A minibinder against a Clostridium PadR-family protein

The surface covered by the binder is a largely helical face of a Clostridium transcription regulator, a PadR C-terminal domain-containing protein. Aromatic and methionine side chains form a hydrophobic patch there, bordered by charged residues and a loop. Every effect described here was computed from predicted structures, and none has been confirmed by experiment.

Target sequence: MNEVKHQESAPSKKIYSITELGLKELENWIINTNVEVPEFKKQFLIQLAWSGRLDINEVELLLSKYEAEVKKYISMCKEEQRREKHFKDRTNQEYFIWKMLYENMIMSYENELKWIEKVKEGLLNNLNKGN

Starting binder sequence: MSESLKELEKLIVNGATSDGSGELDALLALRRIIKLLEDEGQIDPEDAEDLLEVLKEARKAAEKNGKIQLFMAIFNAIDDVEDAMRRRQ

Computed backbone of the complex, before any changes:
Amino acid sequence: MNEVKHQESAPSKKIYSITELGLKELENWIINTNVEVPEFKKQFLIQLAWSGRLDINEVELLLSKYEAEVKKYISMCKEEQRREKHFKDRTNQEYFIWKMLYENMIMSYENELKWIEKVKEGLLNNLNKGN
Amino acid sequence: MSESLKELEKLIVNGATSDGSGELDALLALRRIIKLLEDEGQIDPEDAEDLLEVLKEARKAAEKNGKIQLFMAIFNAIDDVEDAMRRRQ
Repeated sequence: MNEVKHQESAPSKKIYSITELGLKELENWIINTNVEVPEFKKQFLIQLAWSGRLDINEVELLLSKYEAEVKKYISMCKEEQRREKHFKDRTNQEYFIWKMLYENMIMSYENELKWIEKVKEGLLNNLNKGN
Repeated sequence: MSESLKELEKLIVNGATSDGSGELDALLALRRIIKLLEDEGQIDPEDAEDLLEVLKEARKAAEKNGKIQLFMAIFNAIDDVEDAMRRRQ
């Protein structure tokens, strides 16, 4: 069994330029590294998992704090997306890939917002006592 | 070297290297640096070179730590600093 983390040969000498060696290592990493599915956000989900005995107002505050953080990240992401189209030194492929990376992040954050709203609505419905 | 610029650099490095919630502070610091480059135009050449060095190291750290949004923001900020430096030449 080979370790997933390969013990790299250090660049041993002046035989290779640092830039050329770095580019070769990057290409090998891109091509040969297994892709991974992203993990859930562990800290907030753990906080929420333990929140079942908190006062409802405390849970709503926790959700609102998370929501506010997510909205700030969306705002930063959209601002960078807007600014990126001014950088003309990038190849068409690089531009397209980075556009898709911004779209992935924005879609992920927006999905978090939809889920947060669903949790807030569900908490209110469960506690209305109007049954 | 401006004291406020040094503080912004510290926020960026911390966001790139920490396990905590410093990423948003780093993103905000990058936005502030961009505004300094655009609105005031008053980062002197030596400070700009020092800033560029800090940003390149922070980019490596963000990449290593899988902080994609910060990595991309730092990458773009490096382009902004380099462009600003060329315009002064």

The 89-residue binder initially made contact through two helices. Helix 2 lay along target Lys72, Tyr73 and Met76, while helix 4 covered target Trp98, Tyr102 and Met105 and reached Phe87 and Arg90 in the loop. All mutations were in the binder, and each variant was compared with the working design, the best found up to that point.

The first variant, E23V+I34V+F75Q, was predicted to bind much more weakly, and it could not be placed reliably on the target. Binder Glu23 had rested on target Tyr73, Ile34 on Arg83, and Phe75 on Arg90 and Trp98. Trading an aromatic ring for a polar amide beside tryptophan may have been costly, though the valines could share the blame.

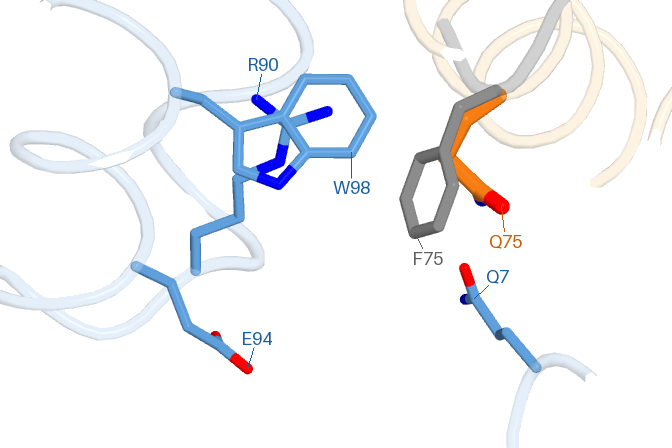
F75Q near target Arg90, Glu94 and Trp98, with the old side chain gray, the new one orange and target residues blue. These views use one predicted model apiece and draw its polar contacts as dashes; some don't hold up in repeat predictions, and the text doesn't count them.

With E23K+F71Y, predicted affinity fell. Binder Lys23 kept the contact with target Tyr73 and added a hydrogen bond to Tyr109, while Tyr71 settled against target Trp98, which Phe71 had only grazed. These apparent gains do not explain the decline.

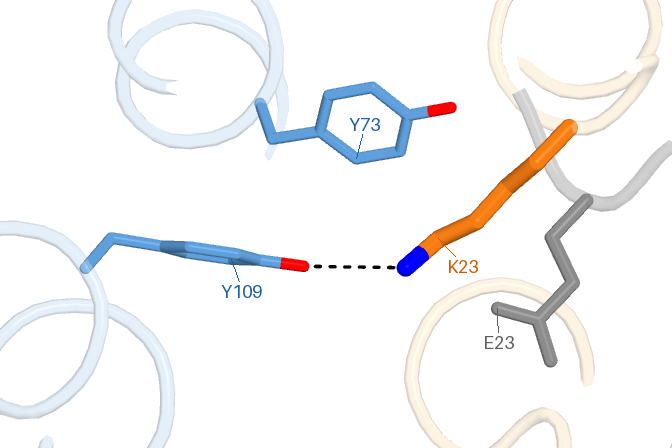
E23K with target Tyr73 and Tyr109.

Q69D+N76H was computed to be strongly unfavorable, leaving no dependable binding mode. Binder Gln69 had hydrogen-bonded to the target's Tyr73 backbone and to Tyr109, and Asn76 to target Glu80, Arg90 and Tyr102. Amides can both donate and accept hydrogen bonds, and a shorter, charged aspartate or a bulkier histidine probably could not reproduce that arrangement.

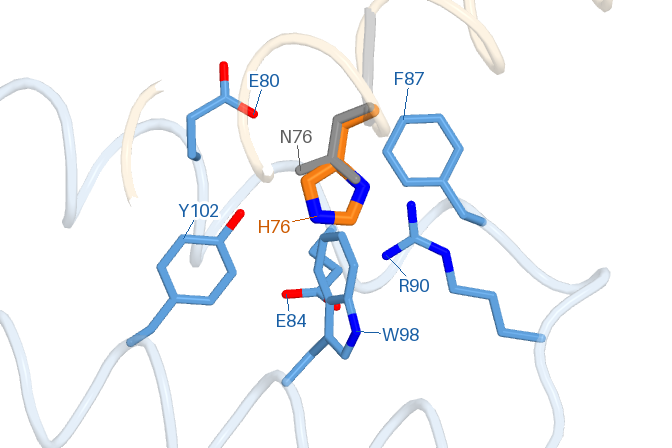
N76H laid onto the earlier pose, near target Glu80, Arg90 and Tyr102.

Predicted binding weakened with E23P+L24K. Binder Pro23 retained only a glancing contact with target Tyr73. Lys24 found a salt bridge to target Glu69 and touched Met76, but brought its positive charge close to Lys72, against which leucine had packed. Either that repulsion or a proline within the helix could have outweighed the new bridge.

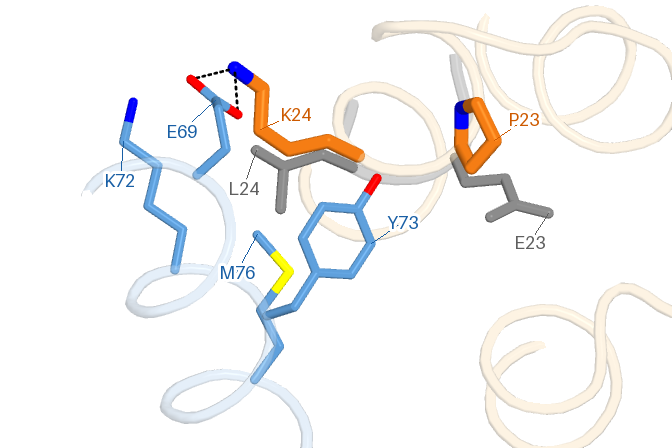
L24K and E23P beside target Glu69, Lys72, Tyr73 and Met76.

L24M+G66K was predicted to bind more tightly and became the working design. Binder Met24 preserved leucine's contacts with target Lys72 and Tyr73 and extended to Met76, as suits a long, flexible, uncharged side chain. Lys66, in a binder loop, brushed target Glu36, where glycine had made no lasting contact. Either mutation may have contributed.

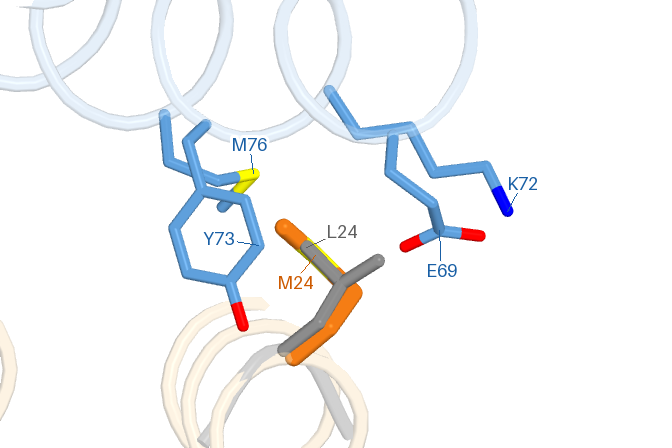
L24M among target Glu69, Lys72, Tyr73 and Met76.

For F75D+D80A, predicted affinity fell sharply and the placement became uncertain. Binder Phe75 had lain against target Trp98 and Arg90, and Asp80 had bridged to target Arg83 and Lys85 while touching Phe87. The pair put a charge beside an aromatic surface and removed one from a basic patch, both plausible penalties.

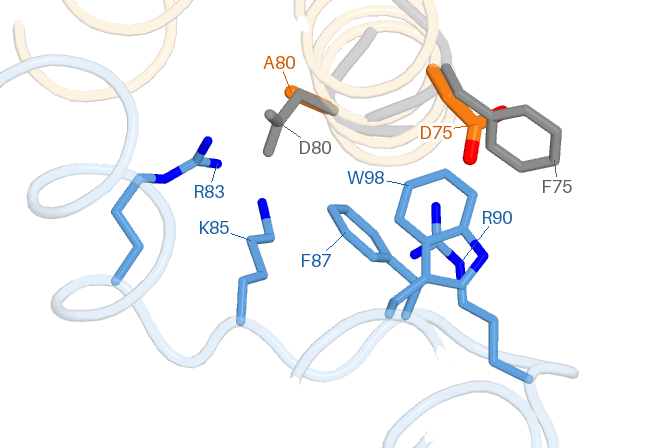
D80A and F75D laid onto the earlier pose, near target Arg83, Lys85, Phe87 and Trp98.

K56R+A77R was predicted to bind far more weakly, with no trustworthy model of the complex. Neither binder Lys56, in helix 3, nor Ala77, in helix 4, had touched the target consistently, so the old contacts offer no explanation.

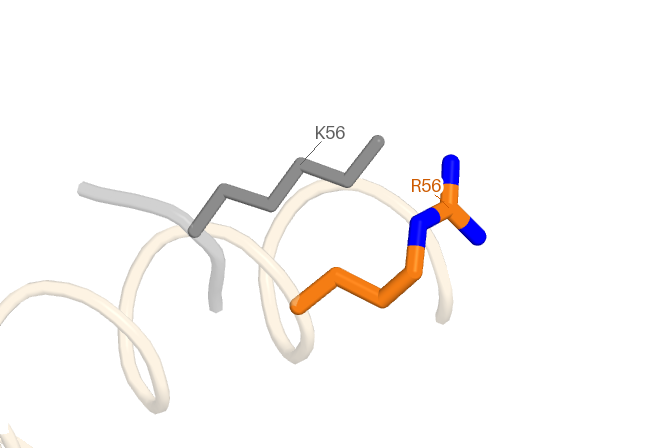
K56R laid onto the earlier pose, with no target residue near enough to be drawn.

The computed effect of M72A+D79V was very unfavorable, and the binder's position was left undefined. Binder Met72 had nestled among target Trp98, Leu101, Tyr102 and Met105, a space that alanine would leave mostly empty. Valine, meanwhile, could not replace the salt bridge from binder Asp79 to target Arg90.

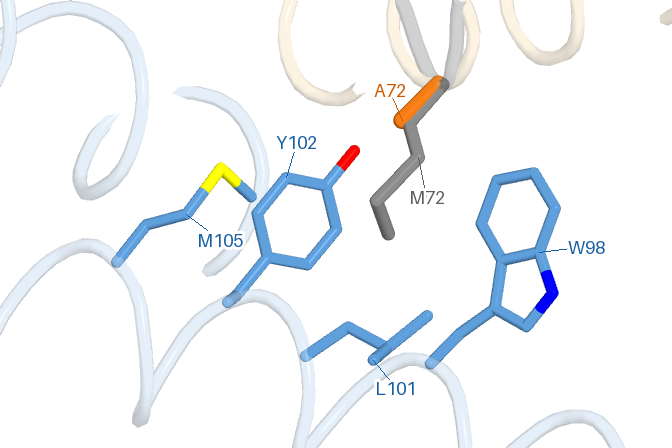
M72A laid onto the earlier pose, facing target Trp98, Leu101, Tyr102 and Met105.

F75Y+N76I lowered predicted affinity. Binder Tyr75 stayed on target Trp98 but exchanged Arg90 for Phe87. Ile76 touched target Glu84 and Trp98 and gave up all of the asparagine's hydrogen bonds. Farther off, binder Leu27 and Gln69 lost interactions with target Tyr73, suggesting that the binder had shifted.

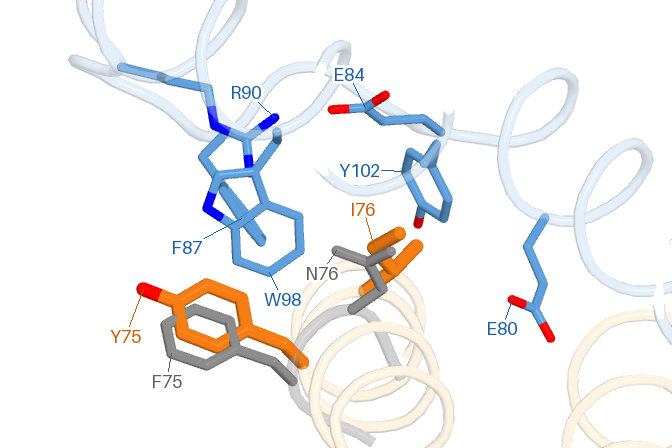
N76I and F75Y near target Glu80, Phe87, Arg90, Trp98 and Tyr102.

R31L+F71W brought a large drop in predicted affinity, and no convincing complex emerged. Binder Arg31 had lain on target Met76 and paired with Glu79, while Phe71 had only skimmed Trp98. The larger tryptophan may have been hard to accommodate, but its effect cannot be separated from the change at 31.

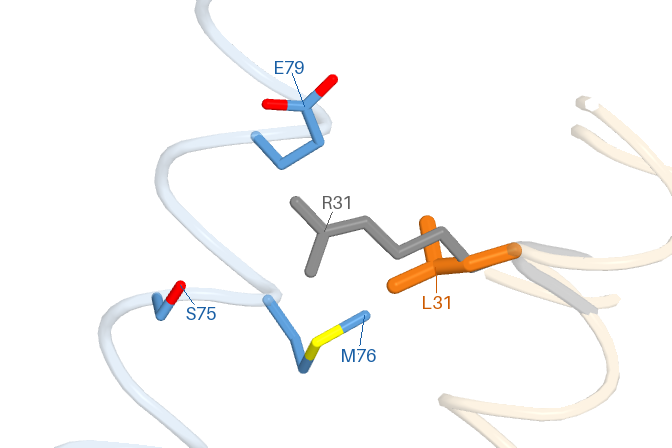
R31L laid onto the earlier pose, beside target Ser75, Met76 and Glu79.

M24F+F71R was computed to be highly unfavorable, again without a settled orientation. A rigid ring may fit poorly where binder Met24 had adapted to target Lys72, Tyr73 and Met76. Arginine also replaced a hydrophobic residue that hardly met the target and may instead have supported the binder's fold.

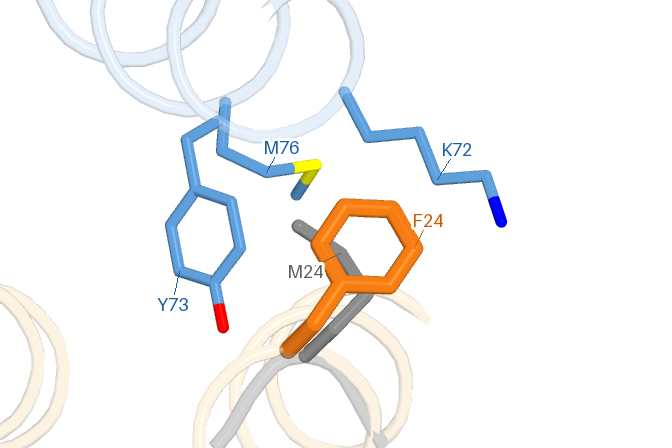
M24F laid onto the earlier pose, against target Lys72, Tyr73 and Met76.

With K6R+R31N+A77R, predicted affinity rose, and all three mutations were carried forward. Binder Arg77 formed a salt bridge with target Glu80, despite approaching the like-charged Arg83. Asn31 gave up the bridge to target Glu79 and made only light contacts, and position 6 stayed clear of the target. A77R had fared badly alongside K56R, so its value may depend on context; perhaps shortening residue 31 relieved crowding of positive charge.

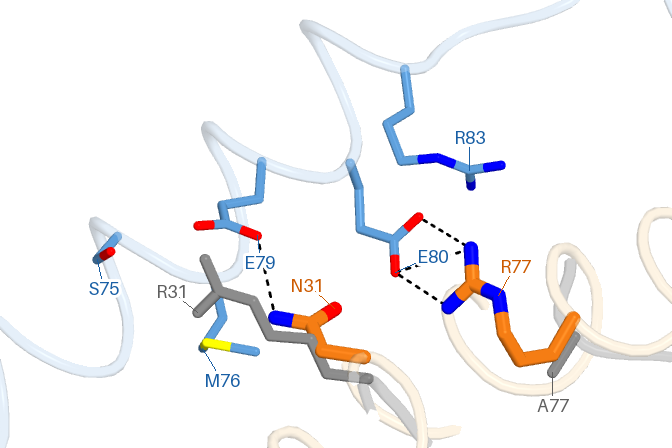
R31N and A77R near target Met76, Glu79, Glu80 and Arg83.

R77A+D80A was predicted to bind much more weakly, and the model lost any firm placement. The alanines removed the bridges from binder Arg77 to target Glu80 and from binder Asp80 to target Arg83 and Lys85. Earlier designs had docked with Ala77, and both variants carrying D80A did poorly, which casts suspicion on losing the aspartate.

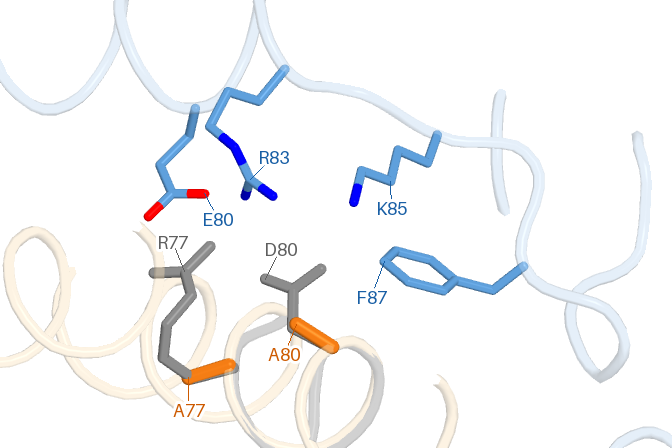
D80A and R77A laid onto the earlier pose, near target Glu80, Arg83, Lys85 and Phe87.

L27M+L28F+I34V was computed to be unfavorable. Binder Met27 kept leucine's contact with target Met76 but lost Tyr73, while Phe28 and Val34 retained their respective partners, target Met76 and Arg83. Thinner coverage of the tyrosine is a possible cause.

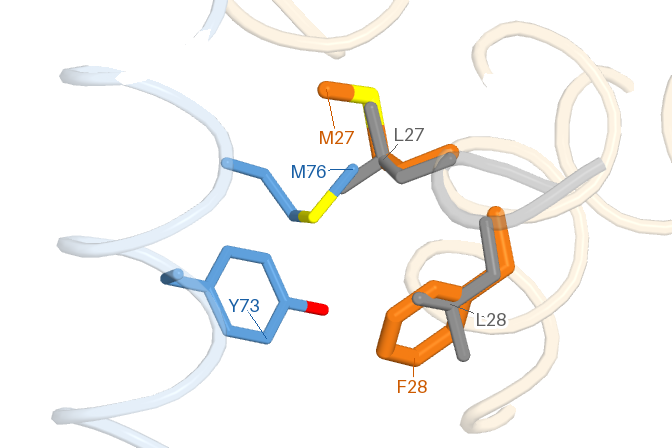
L27M and L28F with target Tyr73 and Met76.

Predicted affinity fell steeply for L28Y+N76Y. Binder Tyr28 remained on target Met76, but Tyr76 replaced the asparagine's hydrogen bonds with packing against target Lys85, Phe87, Trp98 and Tyr102. Binder Asp79 switched from target Arg90 to Lys85, and Asp80 left Phe87. Extra bulk apparently could not make up for the disrupted polar network.

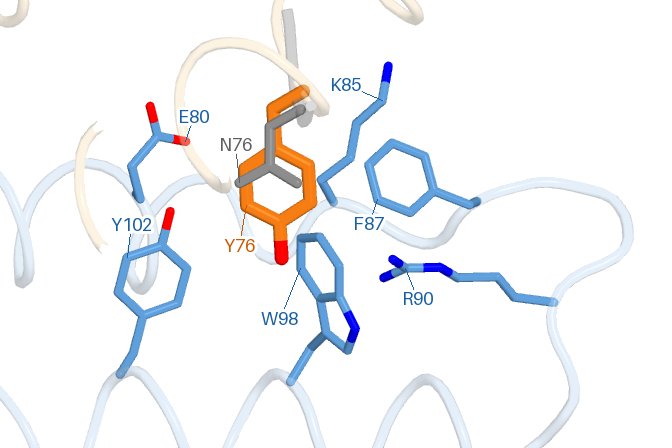
N76Y among target Glu80, Lys85, Phe87, Arg90, Trp98 and Tyr102.

I34A+K35D was predicted to bind more tightly and took over as the working design. Binder Ala34 still touched target Arg83, and Asp35 formed a salt bridge to it where lysine had made no stable contact. Binder Glu38 also paired with Arg83, which no longer bridged to Asp80 or sat close to binder Arg77. A smaller neighbor and a charge reversal seem together to have drawn the target arginine toward helix 2.

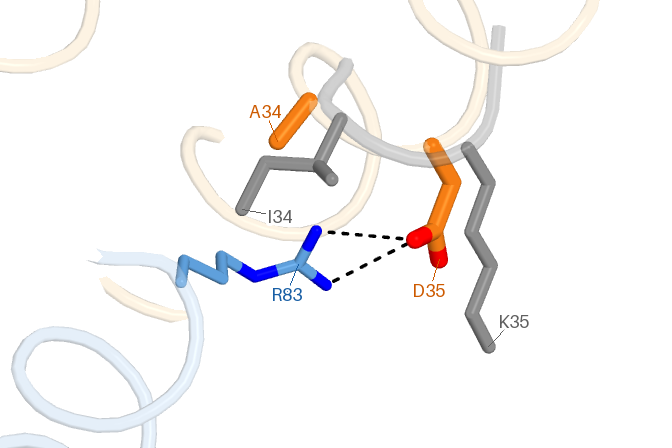
I34A and K35D beside target Arg83.

Q69I+R86Y reduced predicted affinity. Binder Ile69 lay against target Tyr73, Cys77, Met105 and Tyr109, and Ile68 gained contact with Met105, but the glutamine's hydrogen bonds were gone. Tyr86 lost arginine's faint contact with target Asp89. The missing hydrogen bonds seem the likelier cause.

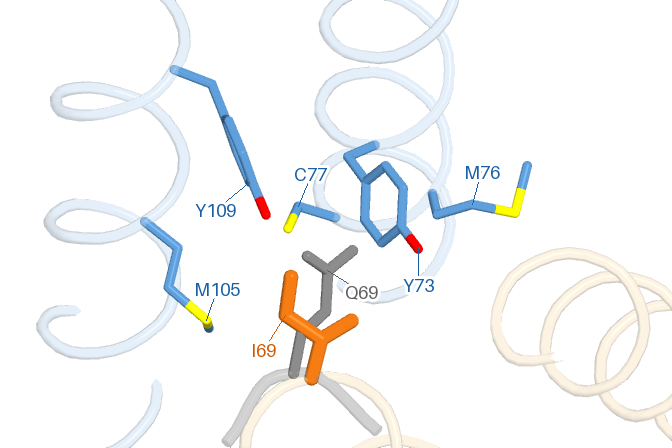
Q69I surrounded by target Tyr73, Met76, Cys77, Met105 and Tyr109.

K66E+R86F left predicted affinity essentially unchanged and was not kept. Binder Glu66 lost the salt bridge that Lys66 had by then formed with target Glu36, and Phe86 made no persistent contact. Both positions therefore looked peripheral.

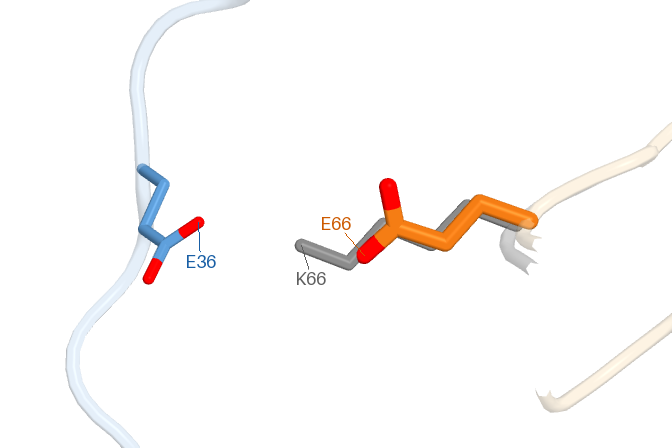
K66E near target Glu36.

The best design overall combined K6R+L24M+R31N+I34A+K35D+G66K+A77R. It was predicted to bind far more tightly than the starting binder, with a confidently modelled interface.

Final binder sequence: MSESLRELEKLIVNGATSDGSGEMDALLALNRIADLLEDEGQIDPEDAEDLLEVLKEARKAAEKNKKIQLFMAIFNRIDDVEDAMRRRQ

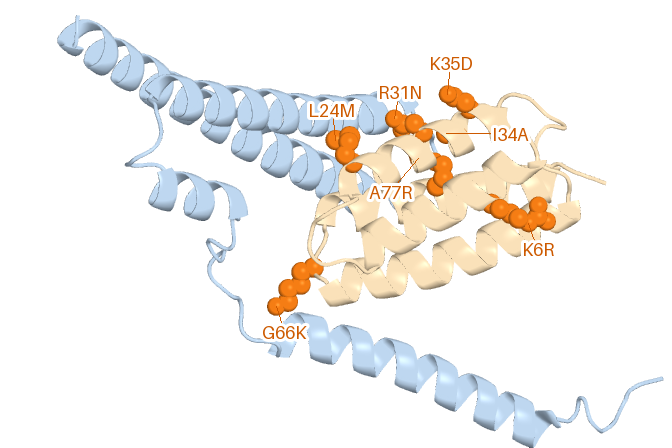
The final complex, with the target pale blue, the binder pale orange and side chains that differ from the start as orange spheres.

Because mutations always came in groups, preferences at single positions remain inferences. On helix 4, the predictions favored a long hydrophobic side chain at binder position 72 among target Trp98, Leu101 and Tyr102, with phenylalanine at 75 against Trp98. They favored amides at 69 and 76, with Gln69 bonding to target Tyr73 and Tyr109, and Asn76 to Glu80, Arg90 and Tyr102. Acids at binder 79 and 80 suited target Arg90 and Lys85, and arginine at 77 suited Glu80, at least in the company of Asn31.

On helix 2, the predictions favored methionine at 24 and leucines at 27 and 28 over the target's Tyr73 and Met76 patch, and a small residue at 34 with acids at 35 and 38 around target Arg83. They disfavored variants that replaced either helix 4 amide, removed the acid at 79 or 80, shrank Met72, altered Phe71 or Phe75, or put a positive charge or rigid ring at 24.